The target is a DUF3168 domain-containing protein from Oxalobacteraceae, and the sequence shown may be one domain of it. The binder is an antibody Fv, a heavy-chain and a light-chain variable domain. The structures here are computed, and so is every verdict on whether a substitution strengthens, weakens or preserves binding; nothing has been measured.

Target sequence: MSDVKVIRYLLANNAPLTAVVAASKIMAGLVPEGTELPAIAINHISGWWYGEISEQSKTCRARVQITVMASSYPEQKQIMRLVRAAVPRTRGSIAGVTVDSILREPDGPDFRDDELGIFMQTQDFFVTFSE

Starting design: VH: QVQLQQSDAELVKPGASVKISCKASGYTFTNYFFHWAKQKPEQGLEWIGYINSGNGNTKYNEKFKGKATLTADKSSSTAYMQLNSLTSEDSAVYFCKRGKDNHWGQGTTLTVSS VL: DIQMTQSPASLSVSVGETVTITCRASENVYFFLAWYQQKQGKSPQLLVYAAAQLADGVPSRFSGSGSGTQYSLKINSLQSEDFGSYYCQHSINNTRTFGGGTRLEIK

Predicted structure:
């Protein structure tokens, strides 16, 4: 998915973020269970395509969800701050994709399982791109 | 070896209360949560709640608030569940479980009969 | 409250077959999902936690998968000791709800 590819590229190439979450733990789709925390999952949630009246040259507006998973609440908050900084409002060629805009949505809710020691939060972005 | 030994089966009358025990051995009692579950014959499992044996904090399924009270006694390494105002709908097997992993008590059968 | 819907409710199969049981949550449970096995007259036993992690001692013929609201337990090459009931359970935000269960019976 071009939207997920754009977001993963921005996160995996951000030095402050990858100093805390290894680039190998920034994953499109499911984070495999047993992955040592912290980790980040990136998922396509929805998308809508506009076409030109004639055809082709389509623009997509996609909702992408970033899920931060950490072993403590403070660590989860630190990583989410780094994620937000790594995905600025921007346009241009990113990972070979023509990106028209990236817009941050409101903050997602916190989730936790105290027994498993898993603390997570989501952050959605809208990625508008052309293919 | 980790073991959770539950108290014996109970036969009680409607309106009474009962306290089911779950005695832990083979590990540090205060390091784990204890969960309780209900299972009626040939029916599924219902989660009742948990207690953190280290600090006494509890969380209950809303369905069981007011019905169940969870406590833990560090000195005897025993978790307890008290069930109040018993009715025939409370007749079931009740299990305790240590959190994080696969250690269950053997179950305690409660029969509420007039 | 998050509701957990399992399917099928029961299944008759032969030893050696491959079985898949599904669990649907009414809301996203973000891999905070476990699978339990219960043989008749016994306590439940944890098979899978965190959606796909096998508990210690669980044979590799068991596997869990899924994300969001849809999860599955797969049993490859079913063995005679695998018959019994299976339950999913979410654990998000320290609350738990079991699914309604799936009875796996010998054909």
């Amino acid at each position: 998915m071009s939207d997920v590819k754009v977001i993963r590229y921005l996160l995996a190439n951000n030095a402050p973020l990858t100093a805390v979450v290894a680039a190998s733990k920034i994953m499109a789709g499911l984070v495999p269970e047993g992955t040592e925390l912290p980790a980040i999952a990136i998922n396509h949630i929805s998308g809508w395509w506009y076409g030109e009246i004639s055809e082709q040259s389509k623009t997509c507006r996609a909702r992408v969800q970033i899920t931060v998973m950490a072993s403590s609440y403070p660590e989860q908050k630190q990583i989410m701050r780094l994620v937000r900084a790594a995905v600025p409002r921007t346009r241009g060629s990113i990972a070979g994709v023509t990106v028209d805009s990236i817009l941050r949505e409101p903050d997602g809710p916190d989730f936790r399982d105290d027994e498993l020691g898993i603390f997570m939060q989501t952050q959605d972005f809208f990625v508008t791109f052309s293919e | 070896q980790v073991q959770l030994q539950q108290s014996d089966a109970e036969l009680v009358k409607p309106g009474a209360s009962v306290k089911i025990s779950c005695k832990a051995s083979g590990y540090t009692f205060t390091n784990y949560f204890f969960h309780w579950a209900k299972q009626k014959p040939e029916q599924g499992l219902e989660w009742i709640g948990y207690i953190n044996s280290g600090n006494g904090n509890t969380k209950y399924n809303e369905k069981f608030k007011g019905k169940a009270t969870l406590t833990a006694d560090k000195s005897s390494s025993t978790a307890y569940m008290q069930l109040n105002s018993l009715t025939s709908e409370d007749s079931a097997v009740y299990f305790c479980k240590r959190g994080k992993d696969n250690h269950w008590g053997q179950g305690t059968t409660l029969t509420v009969s007039s | 409250d998050i509701q957990m819907t399992q399917s099928p409710a029961s299944l008759s199969v032969s030893v050696g077959e491959t079985v898949t049981i599904t669990c649907r949550a009414s809301e996203n449970v973000y891999f905070f999902l476990a699978w339990y096995q219960q043989k008749q007259g016994k306590s439940p036993q944890l098979l899978v936690y965190a959606a796909a992690q096998l508990a210690d001692g669980v044979p590799s013929r068991f596997s869990g998968s899924g994300s969001g609201t849809q999860y599955s337990l797969k049993i490859n090459s079913l063995q005679s000791e695998d018959f019994g009931s299976y339950y999913c359970q979410h654990s998000i935000n320290n609350t738990r709800t079991f699914g309604g269960g799936t009875r796996l019976e010998i054909k």

Numbering runs sequentially along each chain shown. What does the site on the target look like? One part is acidic, with target Asp113, Asp114 and Glu115 close together beside Arg112. Another is largely nonpolar, with target Met27, Val31, Ala39, Ala41, Met69, Phe111, Ile118 and Met120. A loop carrying target Glu33 and Glu36 borders it. Each mutant below is compared with the incumbent, the best design so far, which at first is the starting design.

## Light-chain Phe32 and Gln53

What happens when light-chain p.Phe32Met, in CDR-L1, is paired with p.Gln53Phe, in CDR-L2?

Predicted binding is reduced, and the incumbent stays. Phe32 packs against target Arg112, Asp113, Ile118 and Met120, while Gln53 only grazes the Glu33 loop. The mutant's pose is too uncertain to show new contacts. Flexible Met may be a poor stand-in for an aromatic ring, though the pair is not separated.

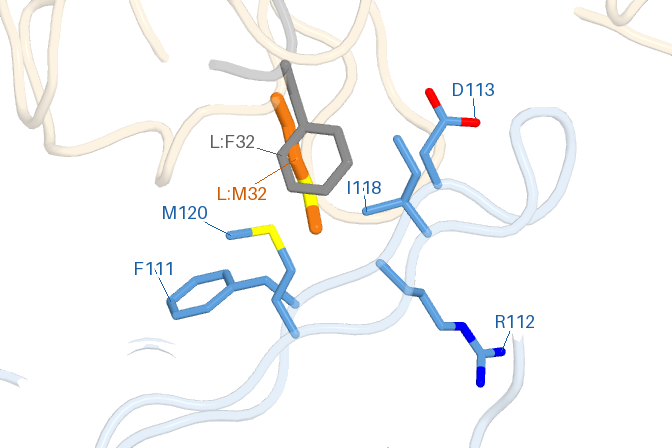
Light-chain p.Phe32Met, with the old side chain in gray, the new one in orange, and target Phe111, Arg112, Asp113, Ile118 and Met120 in blue. Each close-up shows one of several predicted models, with close polar atoms joined by dashes; some don't hold up in repeat predictions, and the text doesn't count them.

## Light-chain Ser91 and Ile92

How does the incumbent respond to light-chain p.Ser91Leu and p.Ile92Asp, neighbors in CDR-L3?

The mutant is far inferior by the score and is not kept. Ser91 hydrogen-bonds to target Asp113, and Ile92 packs on target Phe111; neither contact can be confirmed afterward, as the model is unsure of the mutant's placement. Leu cannot replace the side-chain hydrogen bond, and a charged Asp probably suits Phe111 badly.

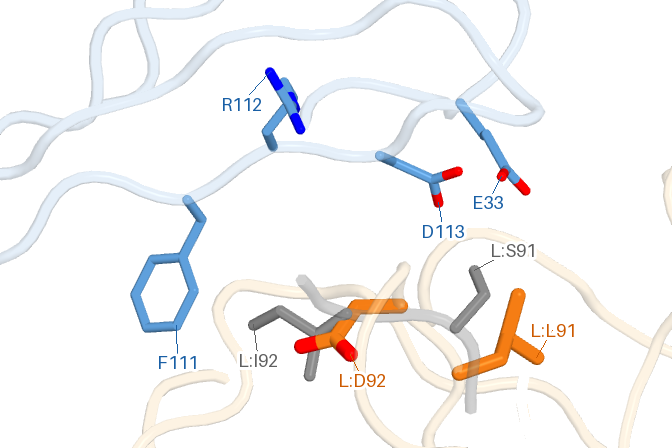
Light-chain p.Ser91Leu and p.Ile92Asp, with target Glu33, Phe111, Arg112 and Asp113.

## Heavy-chain Phe33 and light-chain Gln53

What does heavy-chain p.Phe33Ala, in CDR-H1, do alongside light-chain p.Gln53Arg, in CDR-L2?

Together they are expected to hurt binding, so the incumbent is unchanged. Phe33 covers target Asp114 and Glu115, and Gln53 lies lightly against target Pro32, Glu33 and Gly34. No reliable new contacts emerge. Ala is probably too small to fill the space Phe33 occupied; the share due to Arg53 is unknown.

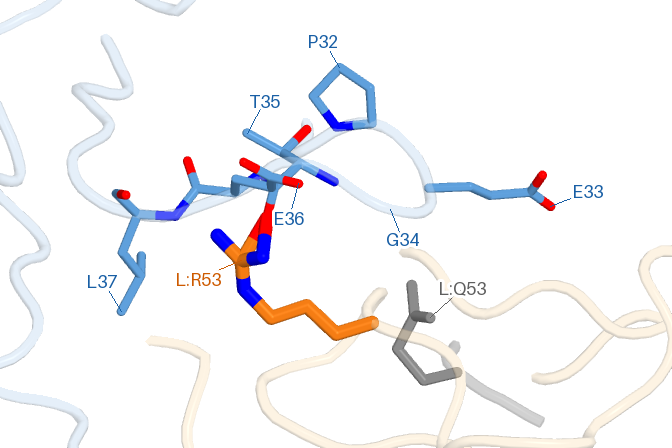
Light-chain p.Gln53Arg, with target Pro32, Glu33, Gly34, Thr35, Glu36 and Leu37.

## Light-chain Ala52

Does light-chain p.Ala52Tyr, a single substitution in CDR-L2, alter the prediction?

Predicted binding is essentially unchanged, and the incumbent is retained. Ala52 sits against target Glu33, whereas Tyr52 rests on target Leu30. The larger aromatic side chain seems to trade one neighbor for another rather than add to the interface.

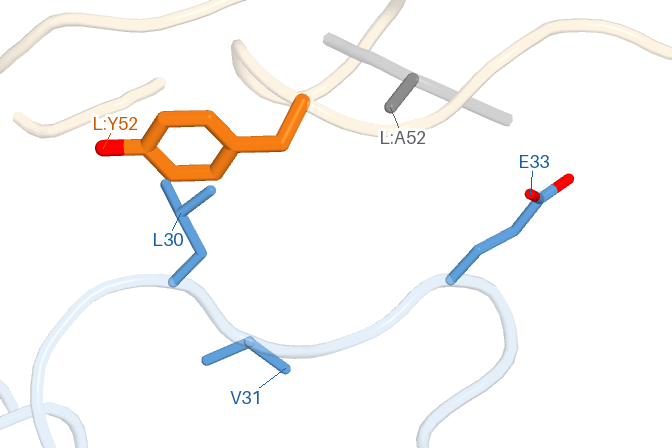
Light-chain p.Ala52Tyr, with target Leu30, Val31 and Glu33.

## Light-chain Tyr30 and Asn94

What follows from light-chain p.Tyr30Pro, in CDR-L1, with p.Asn94Arg, in CDR-L3?

A large loss of binding is predicted, and the mutant is dropped. Tyr30 packs on target Phe111, Met120 and Thr122; Asn94 hydrogen-bonds to both the backbone and the side chain of target Asp114. The mutant's own contacts cannot be read with confidence. Arg may be too large for Asn94's place, but Pro30 could be equally responsible.

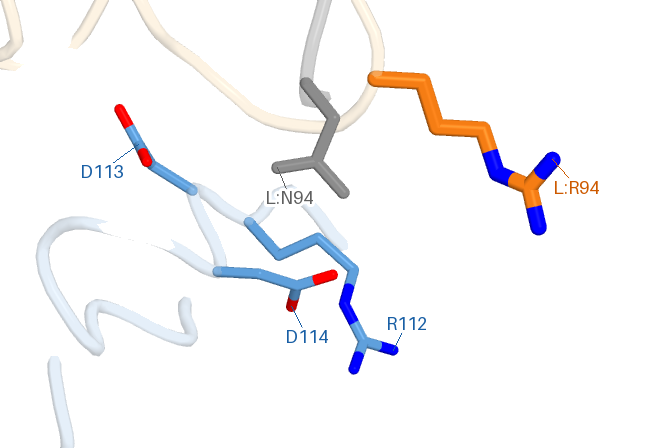
Light-chain p.Asn94Arg, laid onto the earlier design's pose, with target Arg112, Asp113 and Asp114.

## Heavy-chain Lys100 and light-chain Ile92

How do heavy-chain p.Lys100Phe, in CDR-H3, and light-chain p.Ile92Tyr, in CDR-L3, fare as a pair?

This mutant is inferior by the score, leaving the incumbent in place. Lys100 lies against target Glu115 and Ile92 against target Phe111, and the model does not settle what replaces them. Phe100 gives up a positive charge beside an acidic residue, a plausible cost, although Tyr92 may contribute too.

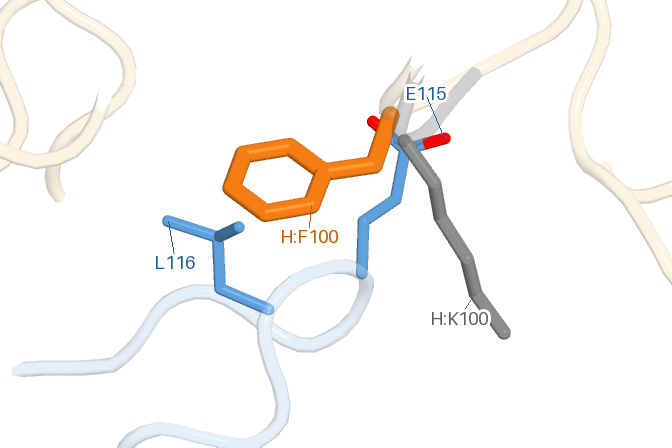
Heavy-chain p.Lys100Phe, laid onto the earlier design's pose, with target Glu115 and Leu116.

## Heavy-chain Phe33 and light-chain Ala51

What is the effect of heavy-chain p.Phe33Met, in CDR-H1, with light-chain p.Ala51Val, in CDR-L2?

Predicted binding is improved, and both substitutions are carried into a new incumbent. Met33 keeps the contact with target Glu115 but not the one with Asp114. Position 51 has no steady target contact before or after, while light-chain Phe32 gains target Phe111. These modest shifts do not clearly explain the gain, nor show which substitution matters.

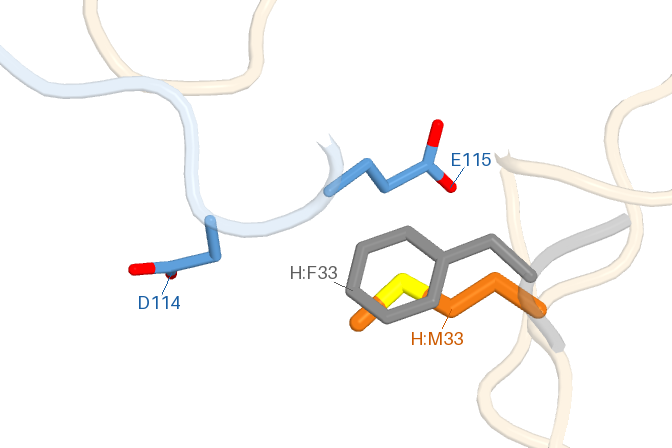
Heavy-chain p.Phe33Met, with target Asp114 and Glu115.

## Heavy-chain Met33 and light-chain Asn94

Where does heavy-chain p.Met33Leu leave the new incumbent when light-chain p.Asn94Phe comes with it?

The pair is expected to hurt binding badly, and it is not adopted. Met33 packs on target Glu115, and Asn94 hydrogen-bonds to the backbone and side chain of target Asp114. The mutant yields no dependable pose. Phe cannot make Asn's side-chain hydrogen bonds, which may matter here, but Leu33 cannot be cleared.

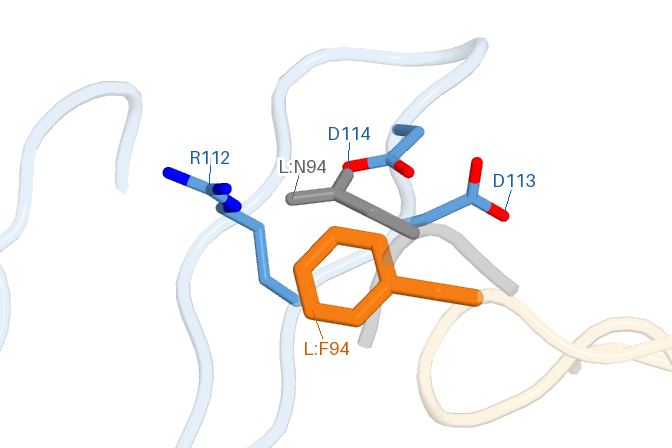
Light-chain p.Asn94Phe, with target Arg112, Asp113 and Asp114.

## Light-chain Gln53 and Asn94

What if the two amides change length, through light-chain p.Gln53Asn and p.Asn94Gln?

By the score the mutant is far inferior, so the incumbent holds. Gln53 makes only slight contact with target Pro32 to Thr35, whereas Asn94 hydrogen-bonds to target Asp114. Where the new side chains settle is unclear. Both keep their chemical group, so size and reach may be what counts, at one position or both.

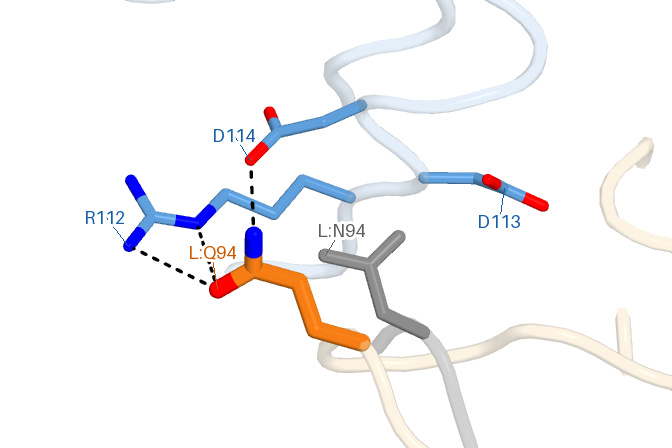
Light-chain p.Asn94Gln, with target Arg112, Asp113 and Asp114.

## Light-chain Tyr30 and Arg96

What do light-chain p.Tyr30Met, in CDR-L1, and p.Arg96Leu, in CDR-L3, do together?

Predicted binding is greatly reduced, and neither substitution is kept. Tyr30 packs on target Phe111, Met120 and Thr122, while Arg96 forms salt bridges with target Asp113 and Glu115. The mutant's interface is not modelled confidently. Leu has no charge to offer those two acids, a likely part of the loss.

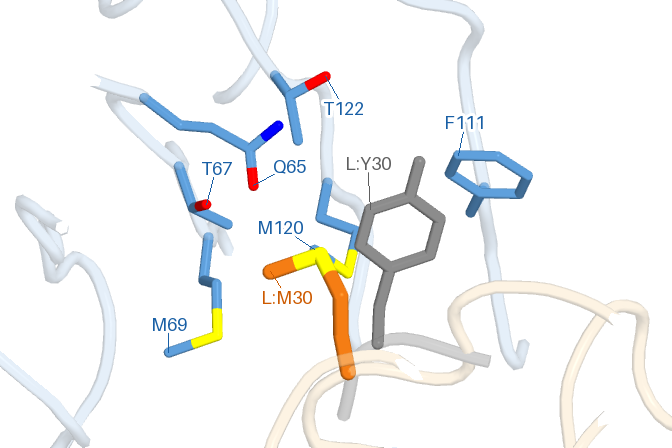
Light-chain p.Tyr30Met, laid onto the earlier design's pose, with target Gln65, Thr67, Met69, Phe111, Met120 and Thr122.

## Light-chain Tyr30 and Phe31

Do light-chain p.Tyr30Ser and p.Phe31Val, side by side in CDR-L1, shift the prediction?

Predicted binding stays about level, and the incumbent remains. Ser30 keeps only target Met120 from Tyr30's contacts. Phe31 packs on target Val31 and Met69; its replacement packs on target Ile118 instead. Light-chain Asn93 also loses target Phe111. Given these losses, the contacts do not explain why the score holds steady.

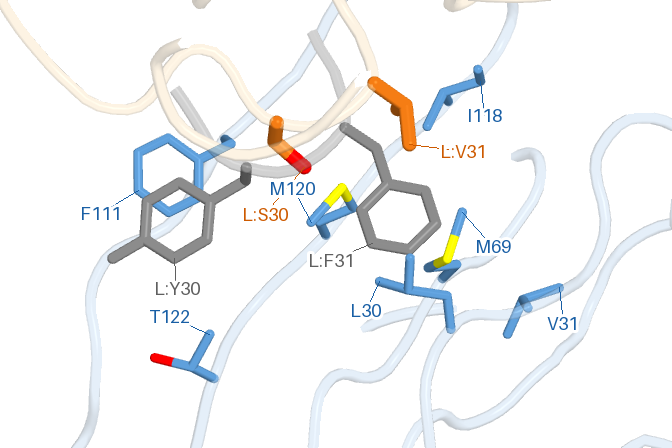
Light-chain p.Phe31Val and p.Tyr30Ser, with target Leu30, Val31, Met69, Phe111, Ile118, Met120 and Thr122.

## Heavy-chain His35

What does heavy-chain p.His35Val, alone in CDR-H1, bring?

It is expected to help, and Val35 joins the incumbent. His35 hydrogen-bonds to target Glu115 and packs on it; Val35 only packs. Elsewhere, heavy-chain Met33 regains target Asp114, Lys97 forms a salt bridge with Glu115, and Lys100 forms a backbone-to-backbone hydrogen bond with Glu115. The new charge pairing may outweigh the lost hydrogen bond.

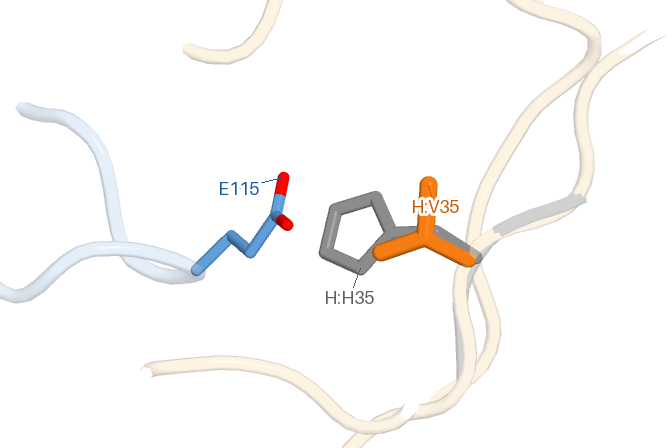
Heavy-chain p.His35Val, with the old binder laid onto the new pose and target Glu115 drawn.

## Light-chain Tyr30 and Ser91

How does light-chain p.Tyr30Thr combine with p.Ser91Arg, in CDR-L3?

The mutant is inferior by the score and is set aside. Arg91 does form salt bridges with target Asp113 and Glu115, where Ser91 had a hydrogen bond to Asp113. Yet Thr30 loses target Phe111, and light-chain Asn93 loses its packing on Phe111 and its hydrogen bonds to the backbone of target Arg112. The larger Arg may disturb its surroundings, offsetting its added charge.

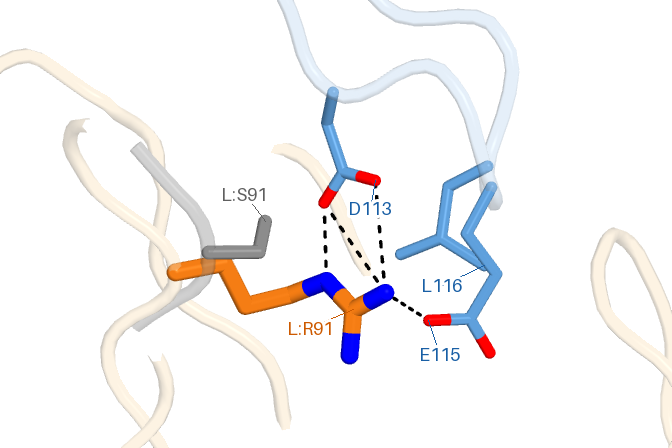
Light-chain p.Ser91Arg, with target Asp113, Glu115 and Leu116.

## Heavy-chain Gly99 and light-chain Ala50

What comes of heavy-chain p.Gly99Asn, in CDR-H3, with light-chain p.Ala50Tyr, in CDR-L2?

The prediction is much worse binding, and the incumbent stands. Gly99 lies at the edge of target Glu115, and Ala50 packs on target Ile118. No trustworthy contacts are seen for the replacements. Both are considerably larger than what they replace, so crowding is a reasonable guess, at either site.

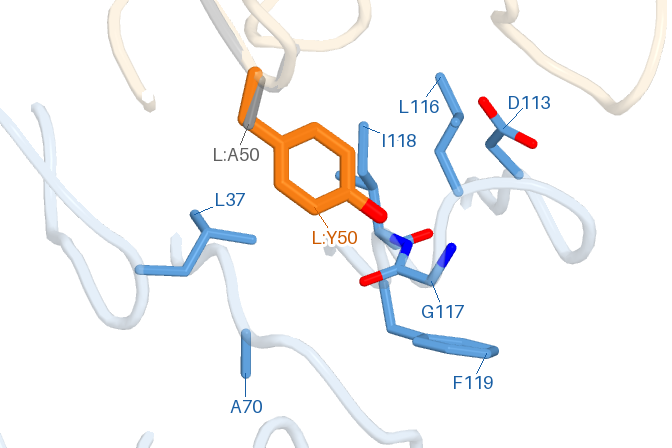
Light-chain p.Ala50Tyr, laid onto the earlier design's pose, with target Leu37, Ala70, Asp113, Leu116, Gly117, Ile118 and Phe119.

## Light-chain Val29 and Phe31

What changes with light-chain p.Val29Ile and p.Phe31Trp, both in CDR-L1?

The mutant is superior by the score and becomes the incumbent with both substitutions. Phe31 packs on target Val31, Ala41 and Met69. Trp31 keeps these and adds target Met27, Thr35, Leu37 and Ala39; position 29 has no steady target contact either way. The larger aromatic surface probably covers more of the nonpolar patch, though Ile29 is not tested separately.

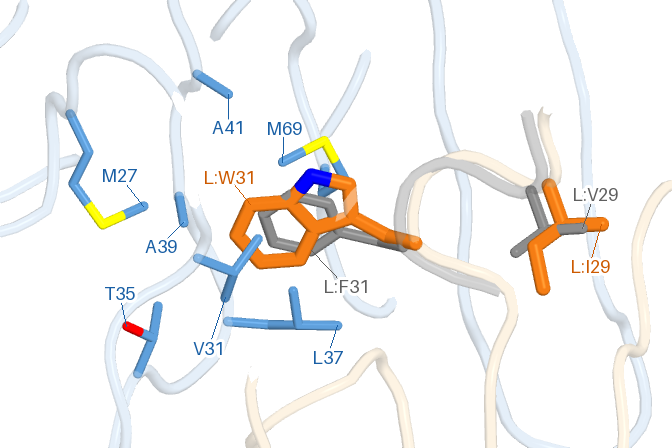
Light-chain p.Phe31Trp and p.Val29Ile, with target Met27, Val31, Thr35, Leu37, Ala39, Ala41 and Met69.

## Light-chain Asn94 and Arg96

Is the design sensitive to light-chain p.Asn94Thr and p.Arg96Lys, both in CDR-L3?

Predicted binding is about the same, and the incumbent is kept. Thr94 loses Asn94's contacts with target Arg112 and Asp114, and light-chain Asn93 loses packing on target Phe111 and a backbone hydrogen bond with Arg112. Lys96 keeps the salt bridges to target Asp113 and Glu115, and heavy-chain Trp47 gains a hydrogen bond to Glu115. The preserved positive charge may help hold the score level.

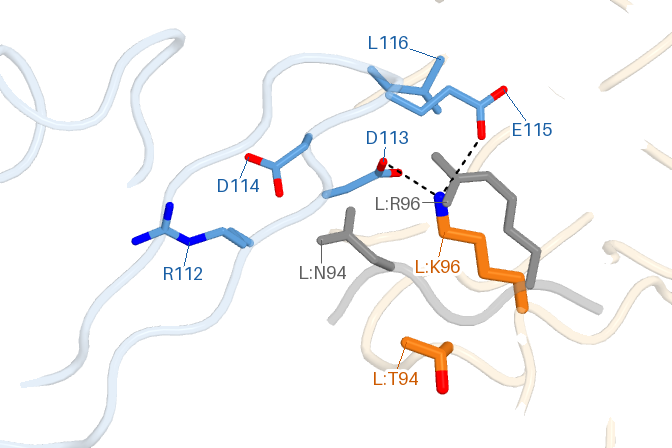
Light-chain p.Arg96Lys and p.Asn94Thr, with target Arg112, Asp113, Asp114, Glu115 and Leu116.

## Heavy-chain Thr30

Does heavy-chain p.Thr30Lys, in CDR-H1, make a difference?

No real difference is predicted, and the incumbent is not replaced. Neither Thr30 nor Lys30 has a steady contact with the target. The added charge apparently has no close partner, which fits the flat result.

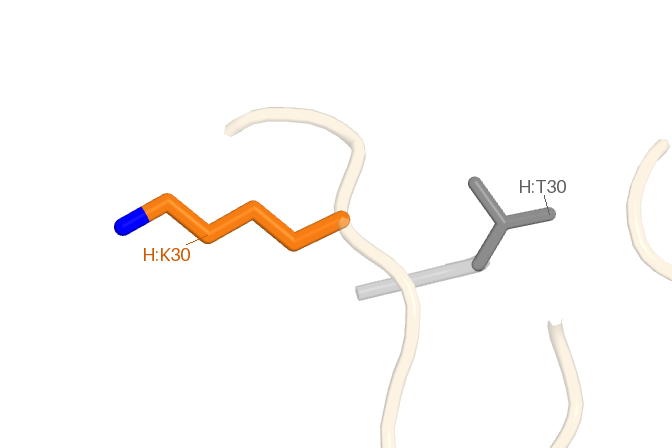
Heavy-chain p.Thr30Lys, with the old binder laid onto the new pose and no target residue close enough to be drawn.

## The overall best design

Which design finishes ahead? It is the mutant that introduced light-chain Ile29 and Trp31, which also carries heavy-chain Met33 and Val35 and light-chain Val51. It is far superior to the starting design by the score, with moderate confidence in its predicted interface.

Final design: VH: QVQLQQSDAELVKPGASVKISCKASGYTFTNYMFVWAKQKPEQGLEWIGYINSGNGNTKYNEKFKGKATLTADKSSSTAYMQLNSLTSEDSAVYFCKRGKDNHWGQGTTLTVSS VL: DIQMTQSPASLSVSVGETVTITCRASENIYWFLAWYQQKQGKSPQLLVYAVAQLADGVPSRFSGSGSGTQYSLKINSLQSEDFGSYYCQHSINNTRTFGGGTRLEIK

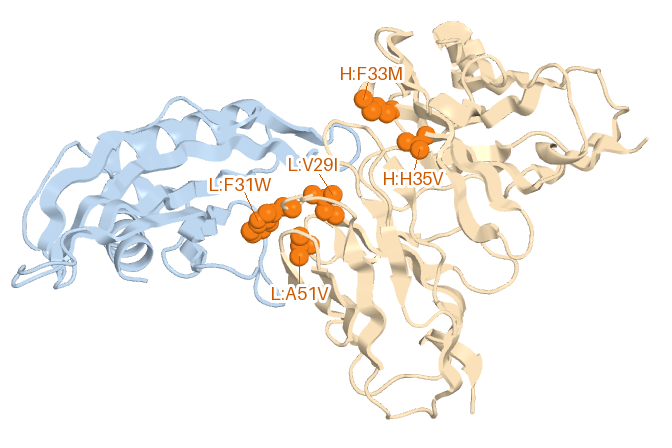
The whole final complex, with the target in pale blue, the binder in pale orange, and side chains that differ from the start as orange spheres.

## What does this target want from a binder?

The predictions favor positive charge facing the acidic stretch. Light-chain Arg96 pairs with target Asp113 and Glu115; Lys is tolerated there alongside Thr94, while Leu appears in a much weaker pair. Heavy-chain Lys97 and Lys100 also meet Glu115. More charge is not automatically better: light-chain Arg91 gains salt bridges in a mutant that still scores worse.

Against the nonpolar patch, they favor broad aromatic cover. Light-chain Trp31 reaches the most target residues, and Phe32 bridges the patch and the acidic stretch. Tyr30 looks less strict, since Ser30 is tolerated beside Val31. Ile92 suits target Phe111 better than Asp or Tyr appears to, though both came with partners.

Small side chains seem preferable at light-chain Ser91 and Ala50 and heavy-chain Gly99, where larger ones appear only in losing pairs. At light-chain Asn94, the larger Arg, Phe and Gln all accompany large losses, while the similarly small Thr is tolerated with Lys96. In CDR-H1, the predictions favor Met33 and Val35, the latter on the firmer evidence of a lone substitution. Light-chain Gln53 is best left alone for now: three replacements all sit in weaker pairs, none tested by itself.